Changing a nanobody against a thioesterase domain protein

The target is a thioesterase domain-containing protein from a Planctomycetota bacterium.

Target sequence: MHIDDFSERLVIRLPLTDAAGVIFYGRIFELEQELFERWLELGGMELHEMLSGALTPTPIVHCSADFRLAVRAGDRLMVRISRVEIGKSSYSLEWTFTLDAQVVMSATVKRVGIDVASRNSVTLPEKLRAWITHTQQCVTAK

Starting nanobody, numbered sequentially along its chain: QVQLQESGGGLVQPGGSLRLSCAASGTTLFKGLLGWYRQAPGKERELVASIDKGGTAAYAESVEGRFTISRDNVKNTLYLQMNSLKPEDTAMYYCRDYNTLSWGQGTQVTVSS

All structures and binding outcomes here are computed predictions, not laboratory measurements.

Q: What does G55K+N99L do to the nanobody? G55 in CDR2 has no lasting target contact, and N99 in CDR3 grazes target G44 and K127.

A: Predicted binding is much stronger, and this design becomes the parent. L99 rests against G44 and K127 while K55 stays free. Added nonpolar contact may explain the gain, though neither change is tested alone.

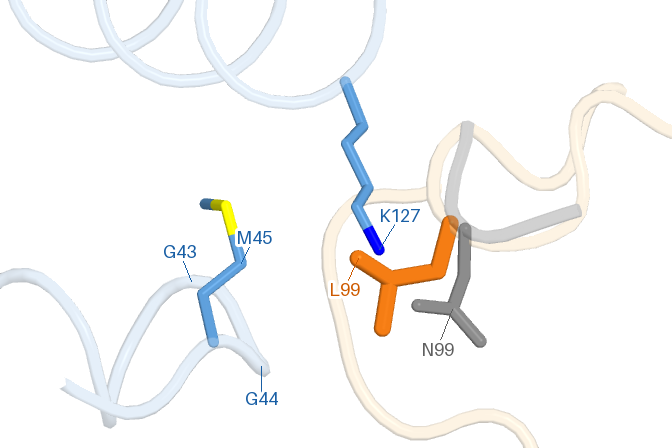
N99L near target G43, G44, M45 and K127, with the old side chain gray, the new orange and target residues blue. Each close-up shows one of several predicted models, with close polar atoms joined by dashes; the text follows the consensus of the predictions, so the two can differ.

Q: What about D52N+L99Q? D52 in CDR2 touches target W131 and hydrogen-bonds to H134, while L99 meets target G44 and K127.

A: The pair ranks better and is carried forward. N52 bonds to target D5, Q99 bonds to G44's backbone, and binder T56 gains contacts with target D5 and F6. Removing a negative charge near acidic D5 plausibly helps.

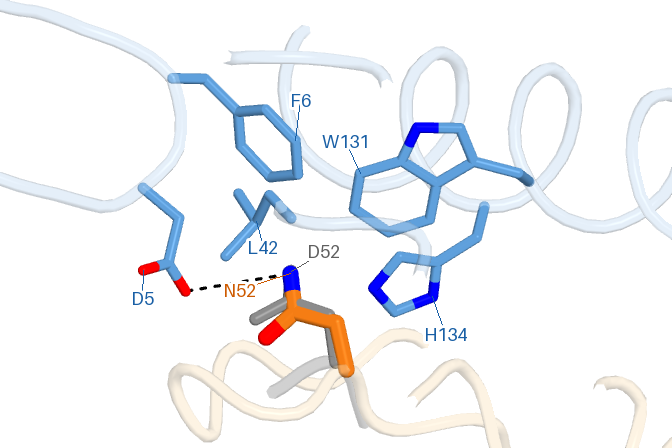
D52N among target D5, F6, L42, W131 and H134.

Q: How does S50I+K55E fare in CDR2? S50 hydrogen-bonds to target H134, and K55 brushes target D5.

A: It ranks far worse, so the parent stays. I50 touches H134 without the bond, and binder T56 loses its backbone bond to that histidine. E55 still only brushes D5. The missing hydroxyl and added negative charge could both matter.

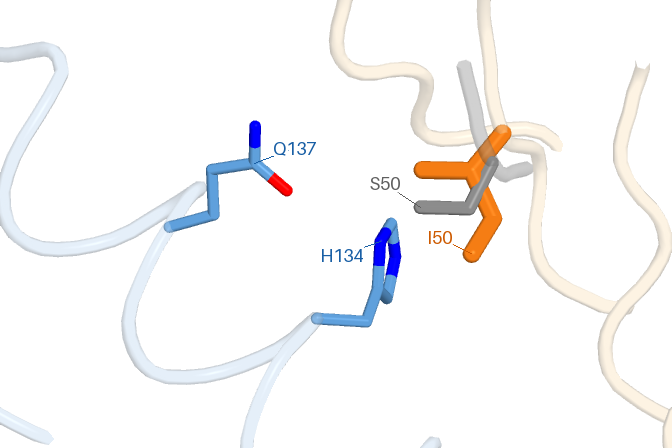
S50I beside target H134 and Q137.

Q: What follows from G32I+T56Y? G32 in CDR1 skims target G43 and G44. T56 in CDR2 bonds to target D5 and H134 and nestles against F6 and C138.

A: Predicted binding is much weaker. I32 presses against both glycines, but Y56, now touching target D4, loses the D5 bonds. Binder K53 and Q99 also lose bonds to the target backbone, suggesting that added bulk displaces the loops.

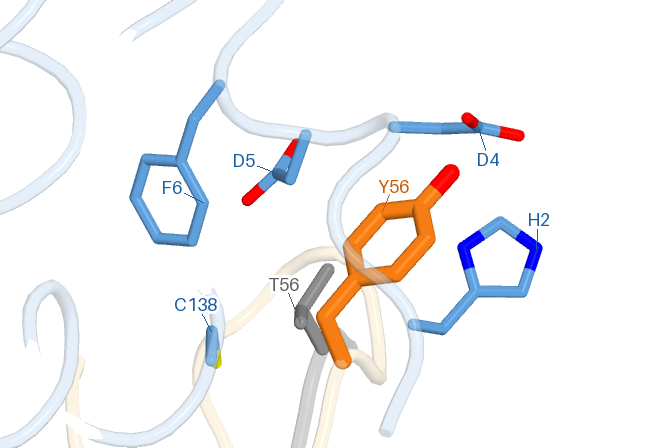
T56Y with target H2, D4, D5, F6 and C138.

Q: And L33R+L101M? L33 in CDR1 lies against target A130, W131 and H134, and L101 in CDR3 against target E126.

A: The predicted effect is strongly negative. No reliable binding arrangement emerges, so new contacts are unknown. A charged arginine probably suits that largely nonpolar helix patch poorly.

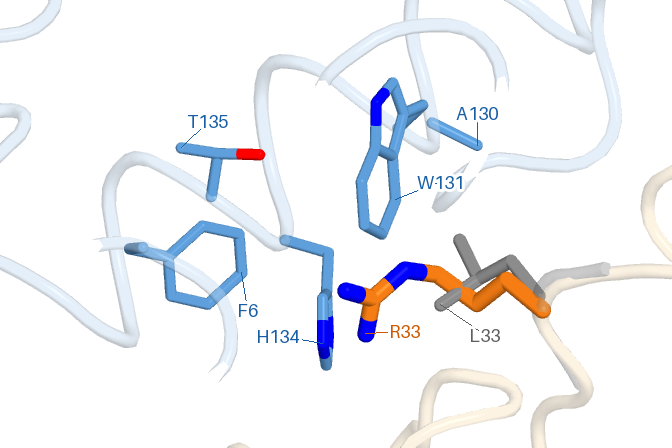
L33R overlaid on the parent's pose, near target A130, W131 and H134.

Q: What if those leucines, facing the same target patch and E126, become isoleucines through L33I+L101I?

A: This also ranks far worse, with the nanobody's placement uncertain. Isoleucine is nonpolar too but branches nearer the backbone, so shape may matter at 33, although L101I could contribute.

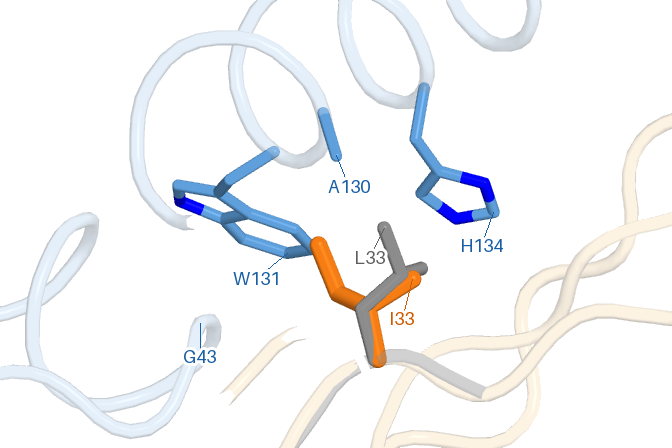
L33I overlaid on the parent's pose, near target G43, A130, W131 and H134.

Q: What happens with G54E+Y98I? G54 in CDR2 grazes target D5 and L42, and Y98 in CDR3 leans on target A130.

A: The pair is expected to reduce affinity sharply and yields no trustworthy complex. Repulsion between the new glutamate and D5 is one possible cause.

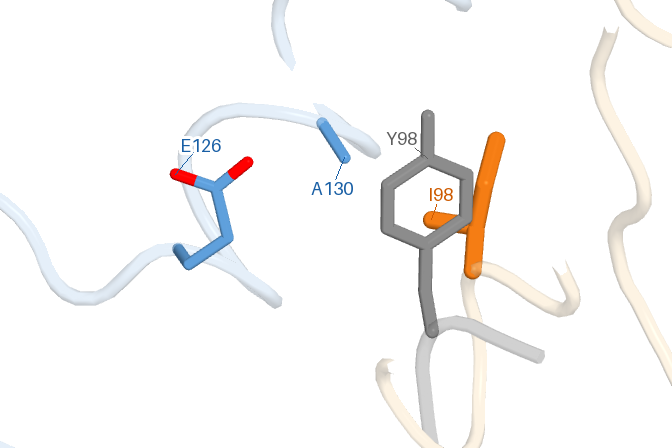
Y98I beside target E126 and A130.

Q: Where does I51S+L101Q land? I51 in CDR2 hardly reaches target H134, while L101 touches target E126.

A: It ranks worse. S51 remains marginal and Q101 lets go of E126. Despite new contacts elsewhere, binder N52 and K53 lose their bonds to target D5 and E41, respectively. Perhaps I51 supports CDR2's shape from within.

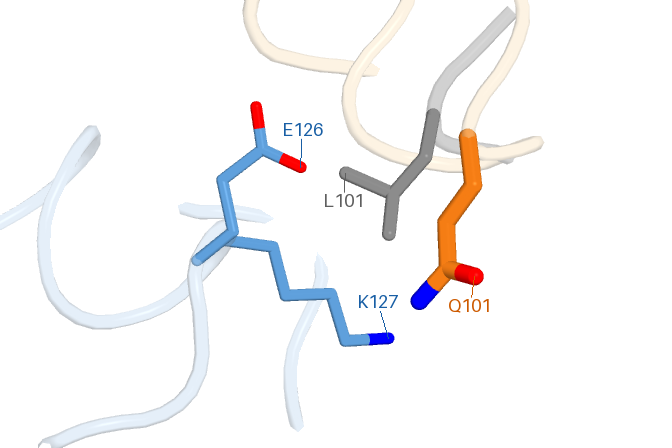
L101Q beside target E126 and K127.

Q: What about G54S+Y98I, again replacing the glycine near target D5 and L42 and the tyrosine on target A130?

A: It is predicted to diminish binding. S54 bonds to D5 and I98 keeps the A130 contact, but binder T56 loses contacts with target D5 and F6, possibly the larger cost. The drop is milder than with G54E+Y98I, so serine appears better tolerated than glutamate at 54.

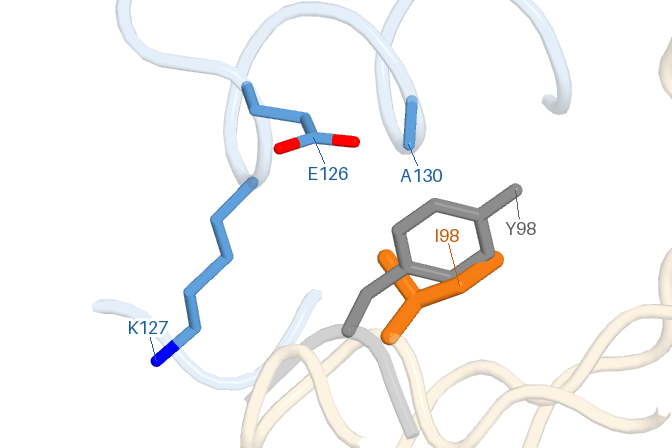
Y98I with target E126, K127 and A130.

Q: How does T56S+L101P compare? T56 bonds to target D5 and H134 and touches F6 and C138, while L101 meets target E126.

A: The predicted effect is positive, making this the new parent. S56 keeps the hydrogen bonds without the packing. P101 has no lasting contact, but binder Y98 now reaches target E126 and K127, and binder Q99 bonds to K127. Proline may hold CDR3 in a more suitable shape.

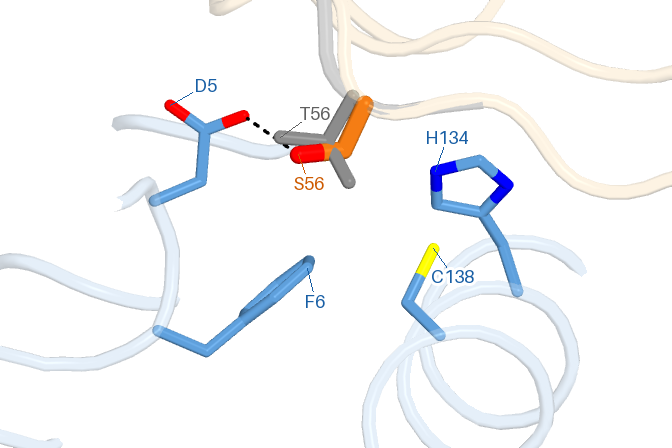
T56S among target D5, F6, H134 and C138.

Q: What does S50H+S56N do? Both serines hydrogen-bond to target H134, and S56 also to target D5.

A: Predicted binding weakens greatly, and the parent stands. H50 lies against target A130 and H134 without the bond, while N56 switches to the backbone of target I3 and D4. The larger side chains seem to shift CDR2.

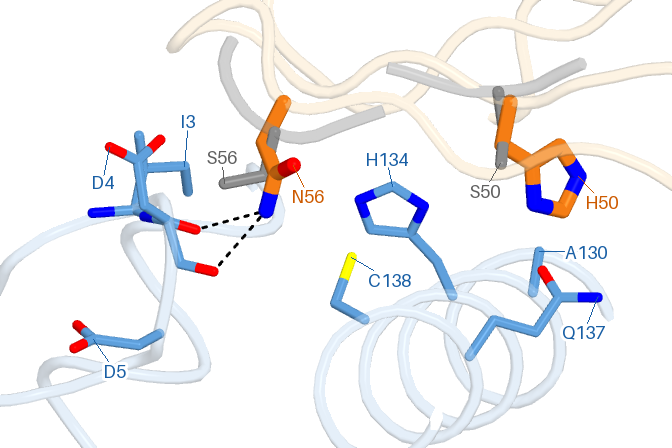
S50H+S56N near target I3, D4, D5, A130 and H134.

Q: And Y59F+Y98R? Y59 in CDR2 skims target Q137, and Y98 spans target E126, K127 and A130.

A: The design ranks far worse and cannot be placed reliably. Arginine could pair with E126, but losing the ring and putting positive charge near K127 may outweigh that.

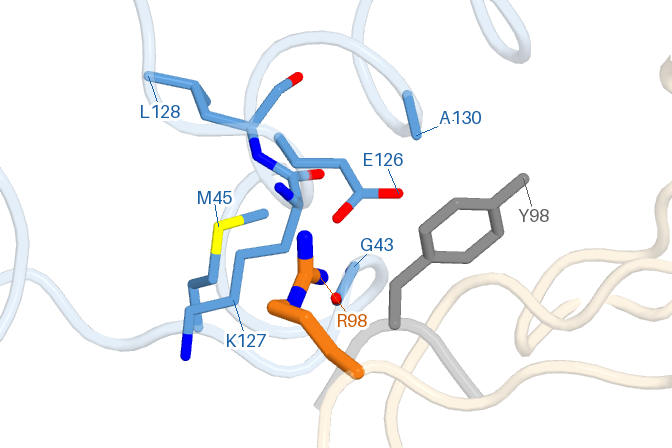
Y98R overlaid on the parent's pose, near target E126, K127 and A130.

Q: What comes of K31R+A58R? K31 in CDR1 brushes target L42 and G44, and A58 in CDR2 sits against target Q137.

A: A large loss of affinity is expected. There is no dependable structure to explain it, though arginine may be too bulky for alanine's place.

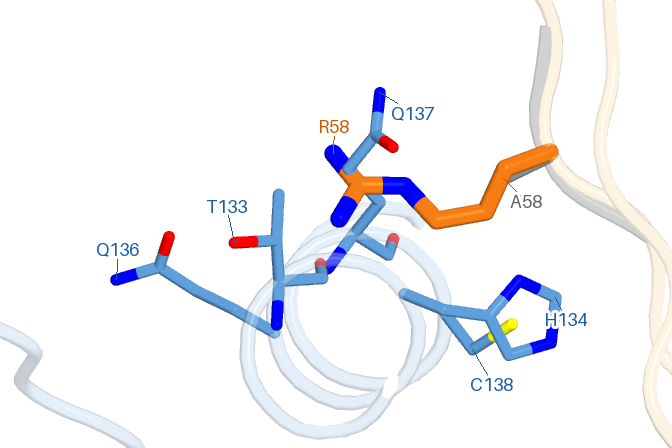
A58R overlaid on the parent's pose, near target T133, H134 and Q137.

Q: How does S56T+R96W fare? S56 bonds to target D5 and H134, and R96 in CDR3 forms a salt bridge with target E126.

A: The predicted effect is heavily negative. T56 keeps the bonds and regains its packing, but W96 finds no steady partner, and binder Y98 slips off target E126 and K127. Since threonine served earlier parents, the lost salt bridge is the likelier cause.

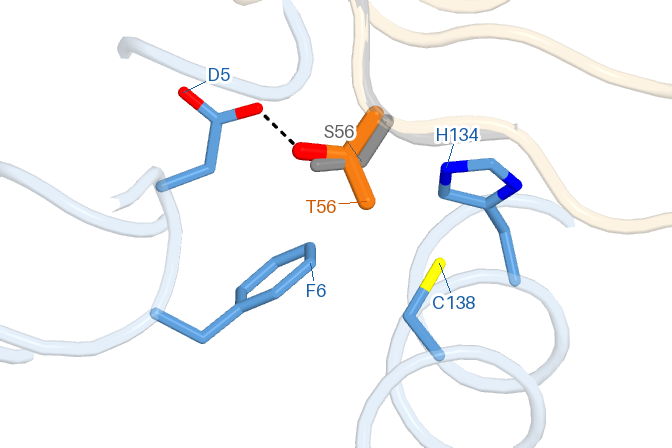
S56T among target D5, F6, H134 and C138.

Q: What about S50Q+A57I in CDR2? S50 bonds to target H134, and A57 grazes target H134 and C138.

A: It ranks far worse. Q50 retains the bond and I57 remains peripheral. Binder N52 loses its packing against H134 while other contacts form, so the contacts do not clearly explain the drop.

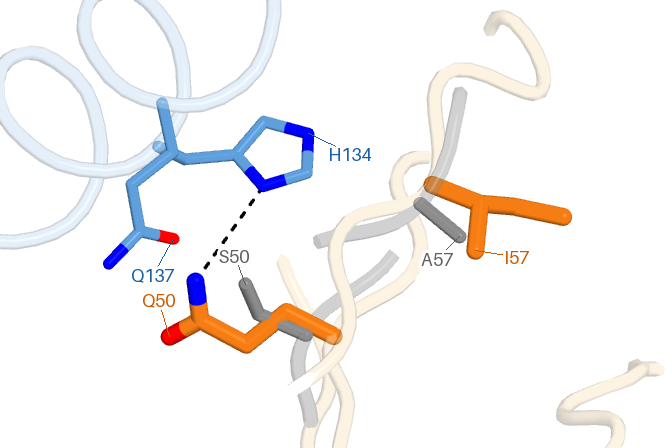
S50Q+A57I beside target H134 and Q137.

The best design from these rounds carries D52N+G55K+T56S+N99Q+L101P. It ranks far better than the start, with a confidently predicted interface.

Final sequence: QVQLQESGGGLVQPGGSLRLSCAASGTTLFKGLLGWYRQAPGKERELVASINKGKSAAYAESVEGRFTISRDNVKNTLYLQMNSLKPEDTAMYYCRDYQTPSWGQGTQVTVSS

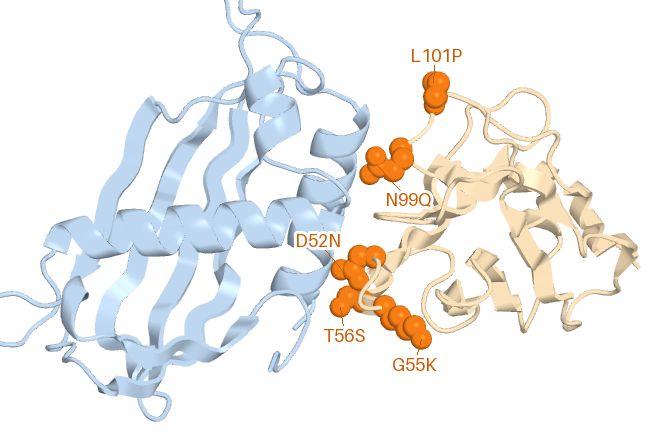
The final complex, with the target pale blue, the binder pale orange and changed side chains as orange spheres.

The predictions favor a binder with leucine at 33 against target A130, W131 and H134, and compact, neutral polar residues in CDR2: S50, N52 and S56 share the hydrogen bonds to target D5 and H134. The binder's small A58 fits against target Q137. In CDR3, they favor R96 pairing with target E126, aromatic Y98 lying along that helix, and Q99 bonding to target G44 and K127, perhaps supported by P101.

Because changes came in pairs, individual preferences remain inferences. Still, the predictions argue against extra bulk at binder positions 50, 56 and 58, acidic side chains near target D5, and replacing the binder's L33, R96 or Y98.